# Designing a minibinder against a Streptomyces protein

The target is a peptidoglycan binding-like domain-containing protein from Streptomyces.

Target sequence: MNIRKPLARLGFVTASVTLAVTAWAAPAQAHPWASWIGYGQPNDSHGVVCFQDLFNDLWWKTGYHPIAEDRIFGPDTDGAIRAFQQWKGLRPDGIVGPATGTALLDETRDNWQGCDYYIPSY

Starting binder: DEMEKKIELYYKVASGVPSAERRRKRLLAMMQREYGKQGMSEEDVEKKAKALIAKYEKKYLNQ

In silico complex, binder last:
């Protein structure tokens, strides 16, 4: 019988508090090690396609056009990065580092589909 | 119509990767934002979105 009791009984909380040390087993939510994207950046193909996919969740907000999700960094992806940056009030340098990546993930949090692993963030 | 141009461009450029459900969700969100600015109710936008999405899916994906 699966009688669900409210979790106010602390058994879950106490074990979770002890295992909150798992934060030391994983970096503190920072993904600054994820490949940066842009001209002169590493442009790992997983990061590039993740930017392209997440940008296409919001492209109309930026005044730019939708872009191909082809894993290839090029002029269309550079333009999309700059348009996103301008829309968010960031420096429009065409570089997805932690500042741009954090803003992108914040705007798309319902639809990451694992891309939070591949996009630089704080 | 500027909205229809945006929908058509999306199907030409980006439609091959996301699932049909994700694609439709994207386009509905766009239309809710843009037509909502014009005072259209969410219910009326959804009705219009179904018609426009069906039109462009037939044109670009059902060939």
């Amino acid at each position: 019988m699966n009688i669900r009791k409210p979790l106010a009984r602390l058994g879950f909380v106490t074990a979770s508090v002890t295992l909150a040390v798992t934060a030391w087993a994983a970096p503190a939510q920072a993904h600054p090690w994820a490949s940066w994207i842009g001209y002169g950046q590493p442009n790992d193909s997983h990061g590039v396609v993740c930017f392209q996919d997440l940008f296409n969740d919001l492209w109309w907000k930026t005044g730019y056009h939708p872009i191909a999700e082809d894993r290839i960094f090029g002029p269309d992806t550079d333009g999309a990065i700059r348009a996103f940056q301008q829309w968010k009030g960031l420096r429009p340098d065409g570089i997805v580092g932690p500042a741009t990546g954090t803003a992108l993930l914040d705007e798309t949090r319902d639809n990451w589909q694992g891309c939070d692993y591949y996009i630089p963030s704080y | 119509d500027e909205m229809e141009k945006k929908i058509e461009l999306y199907y030409k450029v980006a439609s091959g990767v996301p699932s049909a459900e994700r694609r439709r969700k994207r386009l509905l969100a766009m239309m809710q934002r843009e037509y909502g600015k014009q005072g259209m109710s969410e219910e009326d936008v959804e009705k219009k979105a179904k018609a426009l999405i069906a039109k462009y899916e037939k044109k670009y994906l059902n060939q």

Every structure here, and every gain, loss or tie, is computed rather than measured.

## The binder's contact helices

Problem: Binder Val17 rests against target Glu69, and binder Ala29 grazes target Trp60. What follows from mutating Val17 to Ala and Ala29 to Lys?

Solution: The candidate outperforms the start in silico and becomes the parent. Ala17 still meets target Glu69, while Lys29 forms a salt bridge to target Asp57, which binder Arg22 gives up. The lysine plausibly suits this acidic surface, though the mutations are not tested separately.

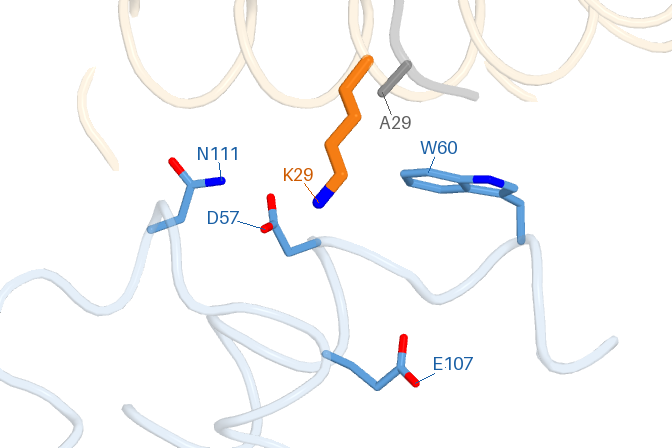
Ala29 to Lys, with the old side chain gray, the new one orange, and target residues including Asp57 and Trp60 blue. These views use one predicted model apiece and draw its polar contacts as dashes; the text goes by what most predictions agree on, which may be fewer bonds.

Problem: Binder Arg26 forms salt bridges with target Asp53, Asp57 and Glu69 and hydrogen-bonds to the target backbone at Asp53 and Asn56. Binder Glu34 brushes target Trp60. How do Arg26 to Leu and Glu34 to Phe fare?

Solution: A far weaker binder is expected, and the parent stays. The candidate cannot be placed reliably on the target, probably because leucine offers neither charge nor side-chain hydrogen bonds.

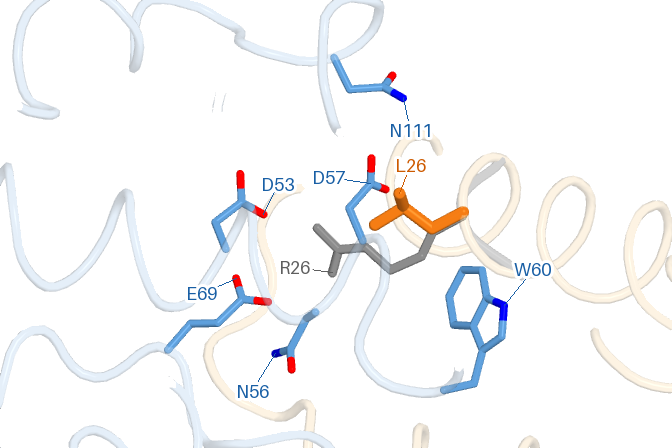
Arg26 to Leu, overlaid on the parent's pose beside target Asp53, Asp57 and Glu69.

Problem: Binder Val13 lies against target Pro66 and Ile67, and binder Met30 against target Trp60. What about Val13 to Ile with Met30 to Phe?

Solution: This pair underperforms in silico and is dropped. Extra bulk may spoil the fit, but without a dependable model of the complex the cause stays open.

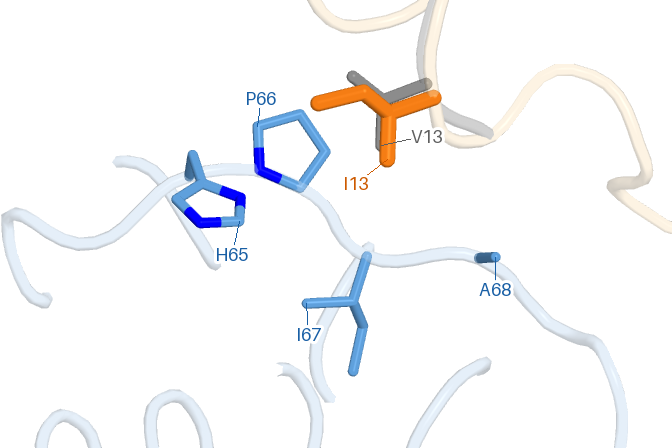
Val13 to Ile near target Pro66 and Ile67.

Problem: Binder Arg33 touches target Lys61, another positive residue, while binder Asn62, in a loop, has no lasting target contact. What do Arg33 to Phe and Asn62 to Gly do?

Solution: The candidate is expected to be a stronger binder, and both mutations carry forward. Phe33 lies against target Trp60 and Lys61, and Gly62 remains unengaged. The likely benefit is that an aromatic contact replaces charge repulsion.

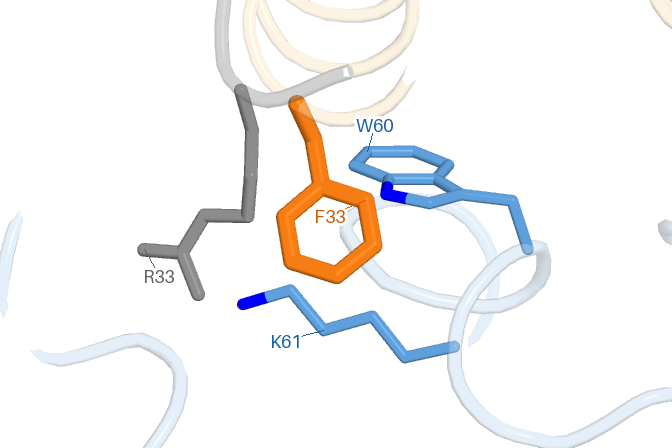
Arg33 to Phe beside target Trp60 and Lys61.

## Around target Asp53, Asp57 and Glu69

Problem: Binder Pro18, in a loop, skims target Glu69. Binder Arg22 pairs with target Asp53 and touches the target's Gln113 and Asn111 backbone. What comes of Pro18 to Ala and Arg22 to Lys?

Solution: Together they outperform the parent in silico and are kept. Ala18 makes no stable contact, while Lys22 retains target Asp53 and hydrogen-bonds to target Gln113. Binder Lys25 also reaches the backbone of target Asp110. Either mutation might help the start of helix 2 settle.

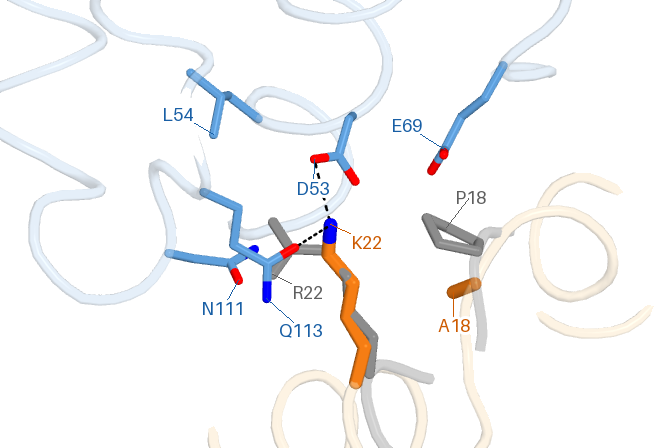
Arg22 to Lys and Pro18 to Ala with target Asp53, Glu69 and Gln113.

Problem: Binder Arg26 now touches target Trp60 as well as the acidic cluster, and binder Ile53, on helix 3, has no regular target partner. How do Arg26 to Thr and Ile53 to Phe compare?

Solution: They underperform heavily in silico and are discarded. Thr26 reaches only target Asp57, Phe53 gains no contact, and binder Lys22, Lys25 and Lys29 lose polar interactions. A short, neutral side chain seems unable to span the cluster.

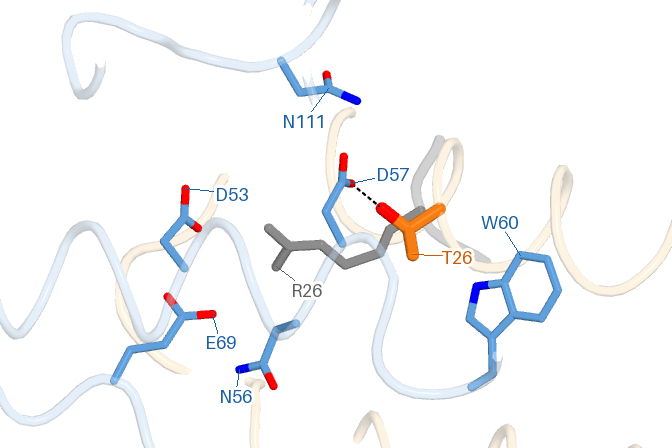
Arg26 to Thr among target Asp53, Asp57 and Glu69.

Problem: Binder Ala14 lightly contacts target Asn56, Pro66, Ile67 and Glu69, beside the acids that binder Arg26 engages. What happens with Ala14 to Tyr and Arg26 to His?

Solution: The expectation is a much weaker binder, so neither is kept. No trustworthy bound arrangement emerges. Histidine is shorter than arginine and mostly uncharged, and tyrosine may crowd its site.

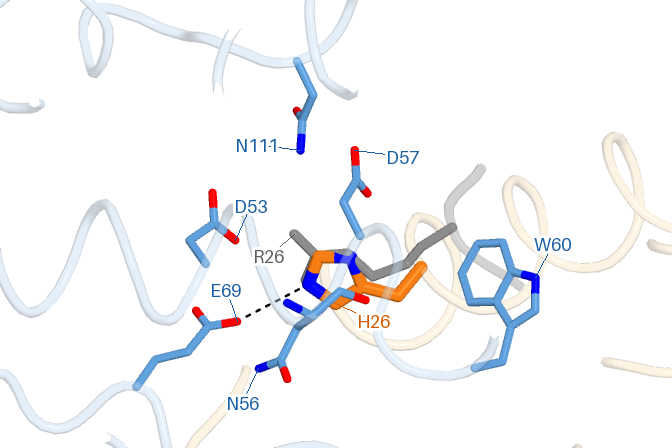
Arg26 to His facing target Asp53, Asn56 and Asp57.

Problem: Next to binder Arg26 and its acidic partners, binder Lys29 bridges to target Asp57 and Asp110 and leans on target Trp60. What is the effect of Arg26 to Glu with Lys29 to Val?

Solution: In silico the candidate underperforms by a wide margin, and the parent stands. Its placement is uncertain, but glutamate would presumably repel the target's acids, and valine cannot pair with them.

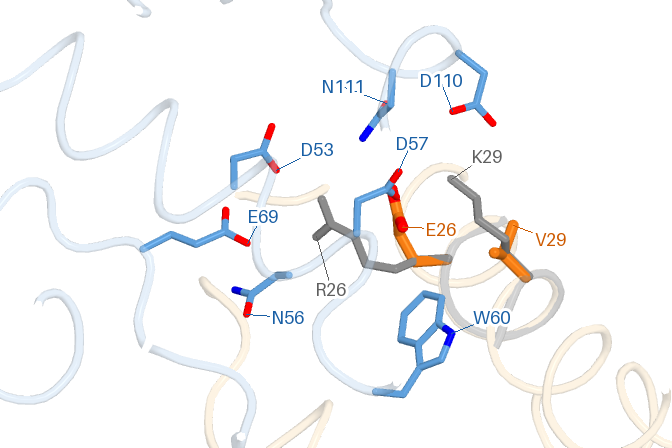
Arg26 to Glu and Lys29 to Val, overlaid on the parent's pose near target Asp53, Asp57 and Asp110.

Problem: Binder Leu9 contacts target Pro66, and binder Arg26 holds the acidic cluster. Where do Leu9 to Val and Arg26 to Tyr lead?

Solution: This is expected to be a far weaker binder and is set aside. No convincing complex is modelled. Tyrosine can donate a hydrogen bond, but its lack of charge probably matters more.

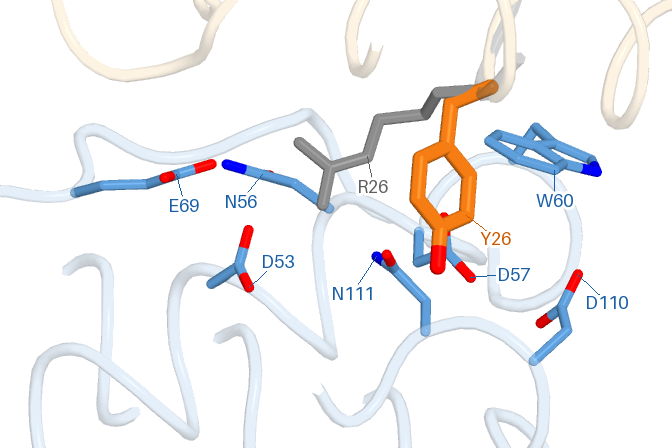
Arg26 to Tyr, superposed on the parent's pose by target Asp53, Asp57 and Glu69.

## Target Trp59, Trp60 and their neighbours

Problem: Binder Met30 lies across target Trp59 and Trp60, while binder Leu61, on helix 3, makes no consistent contact. What do Met30 to Leu and Leu61 to Phe bring?

Solution: The candidate outperforms the parent in silico and replaces it. Leu30 touches only target Trp60, Phe61 stays unengaged, and binder Lys29 adds packing against target Asp57. These contacts do not clearly explain the gain.

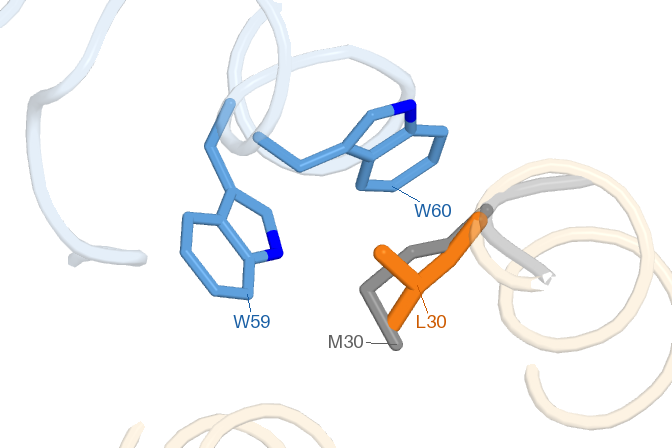
Met30 to Leu beside target Trp59 and Trp60.

Problem: Binder Arg26 and Lys29 share target Asp57 and between them also pair with target Asp53, Glu69 and Asp110. How does Arg26 to Tyr do alongside Lys29 to Glu?

Solution: It underperforms severely in silico, and neither mutation is retained. The binding geometry is unresolved, but removing positive charges and adding a negative one likely clashes with this acidic surface.

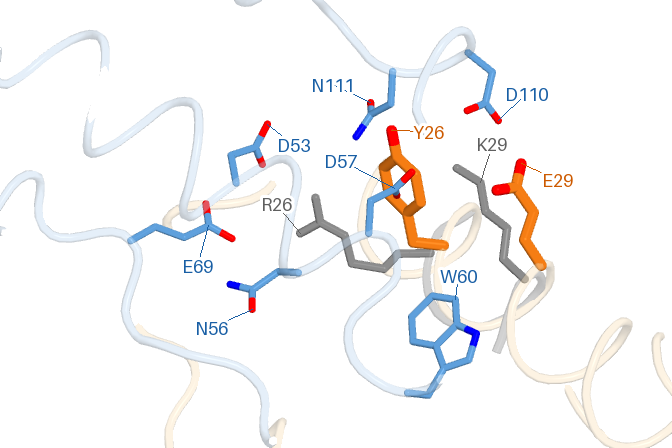
Arg26 to Tyr and Lys29 to Glu, overlaid on the parent's pose near target Asp57, Trp60 and Asp110.

Problem: Binder Lys6 rests on target Trp59, and binder Lys25 hydrogen-bonds to the backbone of target Asp110. What about Lys6 to Tyr and Lys25 to Gln?

Solution: A much weaker binder is predicted, leaving the parent in place. Tyr6 still meets target Trp59, but Gln25 loses the backbone bond and binder Arg26 leaves target Trp60. The lost bond or reduced positive charge may be responsible.

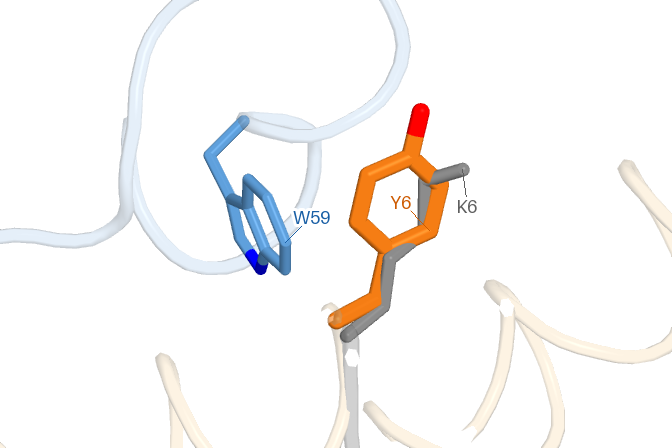
Lys6 to Tyr next to target Trp59.

Problem: Binder Tyr10 sits against target Pro66, and binder Lys29 engages target Asp57, Trp60 and Asp110. What results from Tyr10 to Met and Lys29 to Ala?

Solution: The candidate underperforms in silico and is not kept. Met10 contacts target Trp59 instead, and Ala29 retains only target Trp60. Binder Lys22 picks up target Asp57, apparently without making up for the lost interactions.

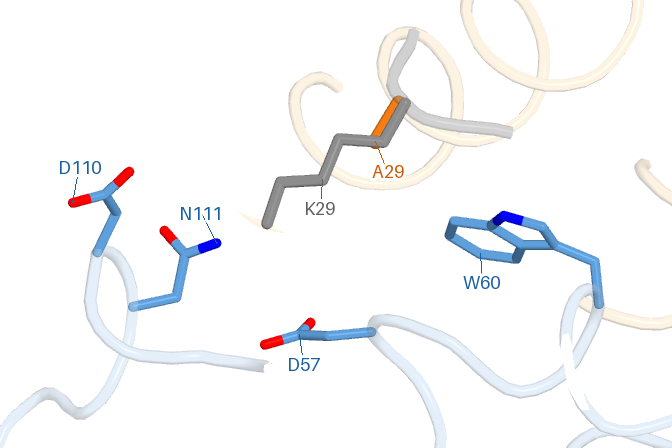
Lys29 to Ala with target Asp57, Trp60 and Asp110.

Problem: With binder Arg26 and Lys29 both touching target Asp57 and Trp60, how do Arg26 to Thr and Lys29 to Tyr fare?

Solution: The pair is expected to give a far weaker binder and is dropped. Thr26 hydrogen-bonds to target Asp57, and Tyr29 lies against target Asp57, Trp60 and Asn111. Neither forms a salt bridge, suggesting that packing cannot replace charge pairing here.

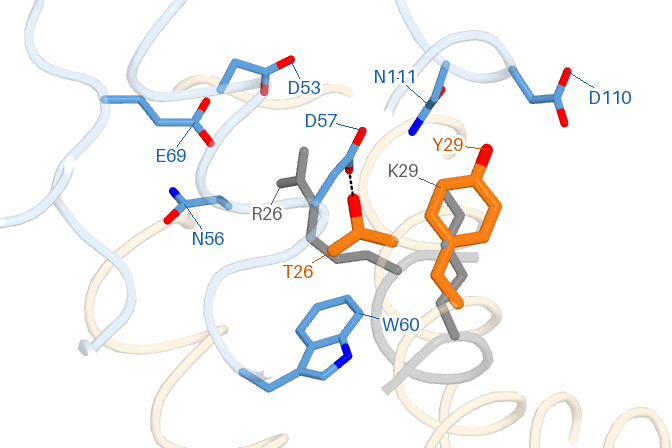
Arg26 to Thr and Lys29 to Tyr near target Asp57, Trp60 and Asn111.

Problem: Binder Lys25 reaches the backbone of target Asp110, and binder Phe33 meets target Trp60 and Lys61. What follows from Lys25 to Glu and Phe33 to Arg?

Solution: The candidate greatly underperforms in silico, so the parent remains. Glu25 has no stable partner, Arg33 sits near target Lys61, and binder Arg26 loses its bond to the target's Asn56 backbone. Both mutations may introduce repulsion between like charges.

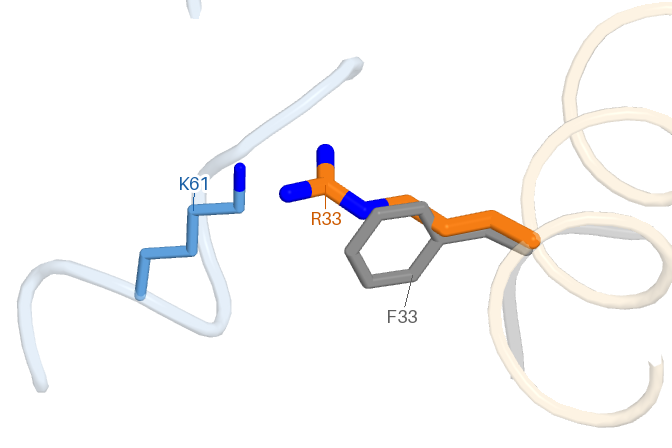
Phe33 to Arg beside target Lys61, with the parent overlaid on the new pose.

## Across the acidic cluster and the target's Ile67 loop

Problem: Binder Lys22 contacts target Asp53 and Gln113, while binder Arg26 spans the acidic cluster. What if they swap, Lys22 to Arg and Arg26 to Lys?

Solution: Although charge is conserved, a far weaker binder is expected, and the swap is discarded. Arg22 keeps target Asp53. Lys26 pairs with target Asp53 and Asp57 but misses the target's Glu69, Trp60 and Asn56. Position 26 probably needs arginine's broad guanidinium group, which donates hydrogen bonds in several directions.

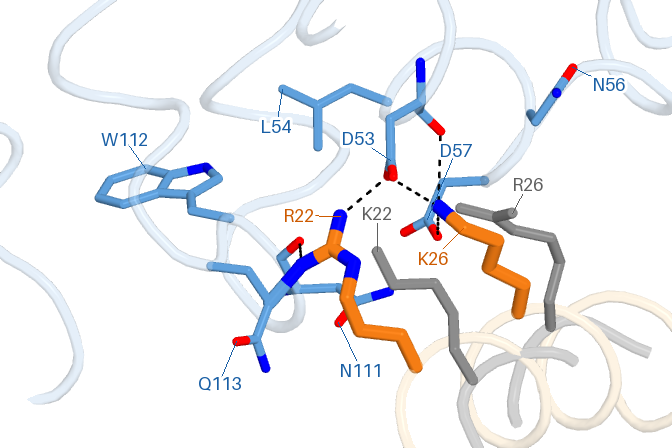
Arg26 to Lys and Lys22 to Arg with target Asp53, Asn56, Asp57 and Gln113.

Problem: On helix 1, binder Lys6 touches target Trp59 and binder Val13 touches target Ile67. What do Lys6 to Glu and Val13 to Ile change?

Solution: The candidate roughly matches the parent in silico and is not adopted. Glu6 rests on target Trp59 and hydrogen-bonds to it, while Ile13 extends to target Ala68. This hints that Phe30 was the difficulty when Ile13 was tried earlier, though the backgrounds differ.

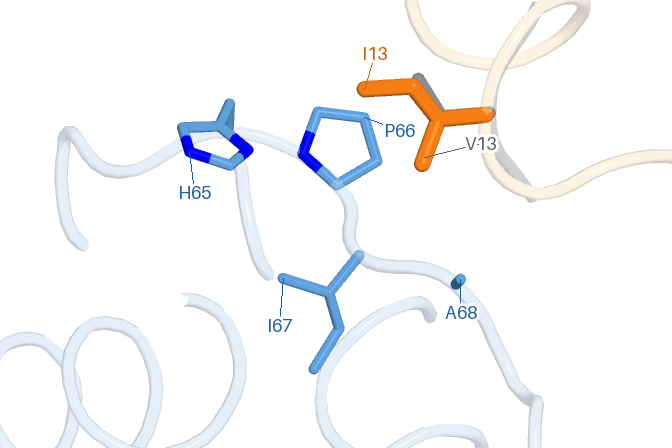
Val13 to Ile alongside target Ile67 and Ala68.

Problem: Binder Arg26 engages the target's acids and, like binder Leu30, touches target Trp60. How do Arg26 to Thr and Leu30 to His perform?

Solution: They underperform sharply in silico and are left behind. No reliable complex is predicted. Losing the arginine is the likeliest cause, and a polar histidine may also suit the tryptophan less well.

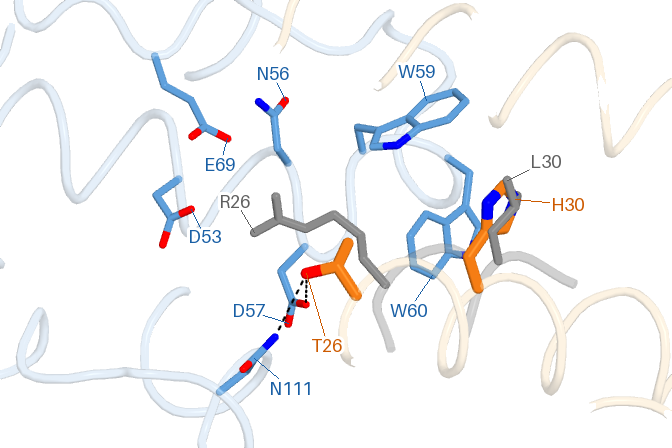
Arg26 to Thr and Leu30 to His near target Asp53, Asp57 and Trp60.

## The whole interface

The best design carries Val17 to Ala, Pro18 to Ala, Arg22 to Lys, Ala29 to Lys, Met30 to Leu, Arg33 to Phe, Leu61 to Phe and Asn62 to Gly. It far outperforms the start in silico, with a confidently predicted interface.

Final binder: DEMEKKIELYYKVASGAASAEKRRKRLLKLMQFEYGKQGMSEEDVEKKAKALIAKYEKKYFGQ

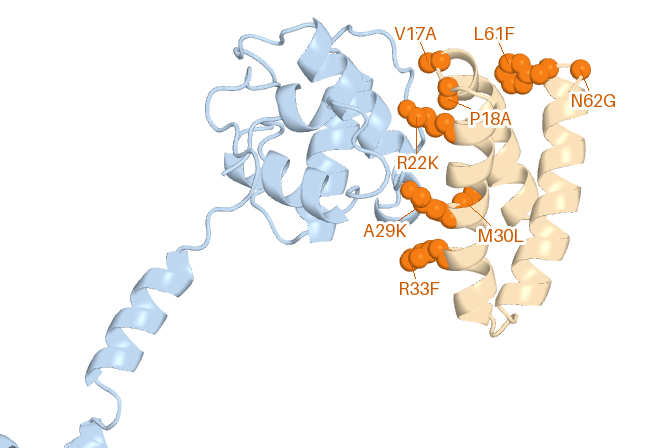
The final complex, with the target pale blue, the binder pale orange and side chains that differ from the start as orange spheres.

Above all, the predictions favor arginine at binder position 26, linking target Asp53, Asp57 and Glu69 with the nearby backbone. Every candidate replacing it, even with lysine, is expected to be a far weaker binder, although each also carries a second mutation. Around it, they favor lysines at binder positions 22, 25 and 29, facing target Asp53, Asp57 and Asp110.

Farther along helix 2 the preference turns nonpolar, with binder Leu30 and Phe33 against target Trp60. On helix 1, binder Leu9, Tyr10 and Val13 supply hydrophobic contact with target Pro66 and Ile67, and positions 6 and 13 appear to allow some variation. The predictions argue against neutral or acidic replacements for the binder's basic cluster, against a positive charge beside target Lys61 and, more tentatively, against aromatic rings at binder position 30.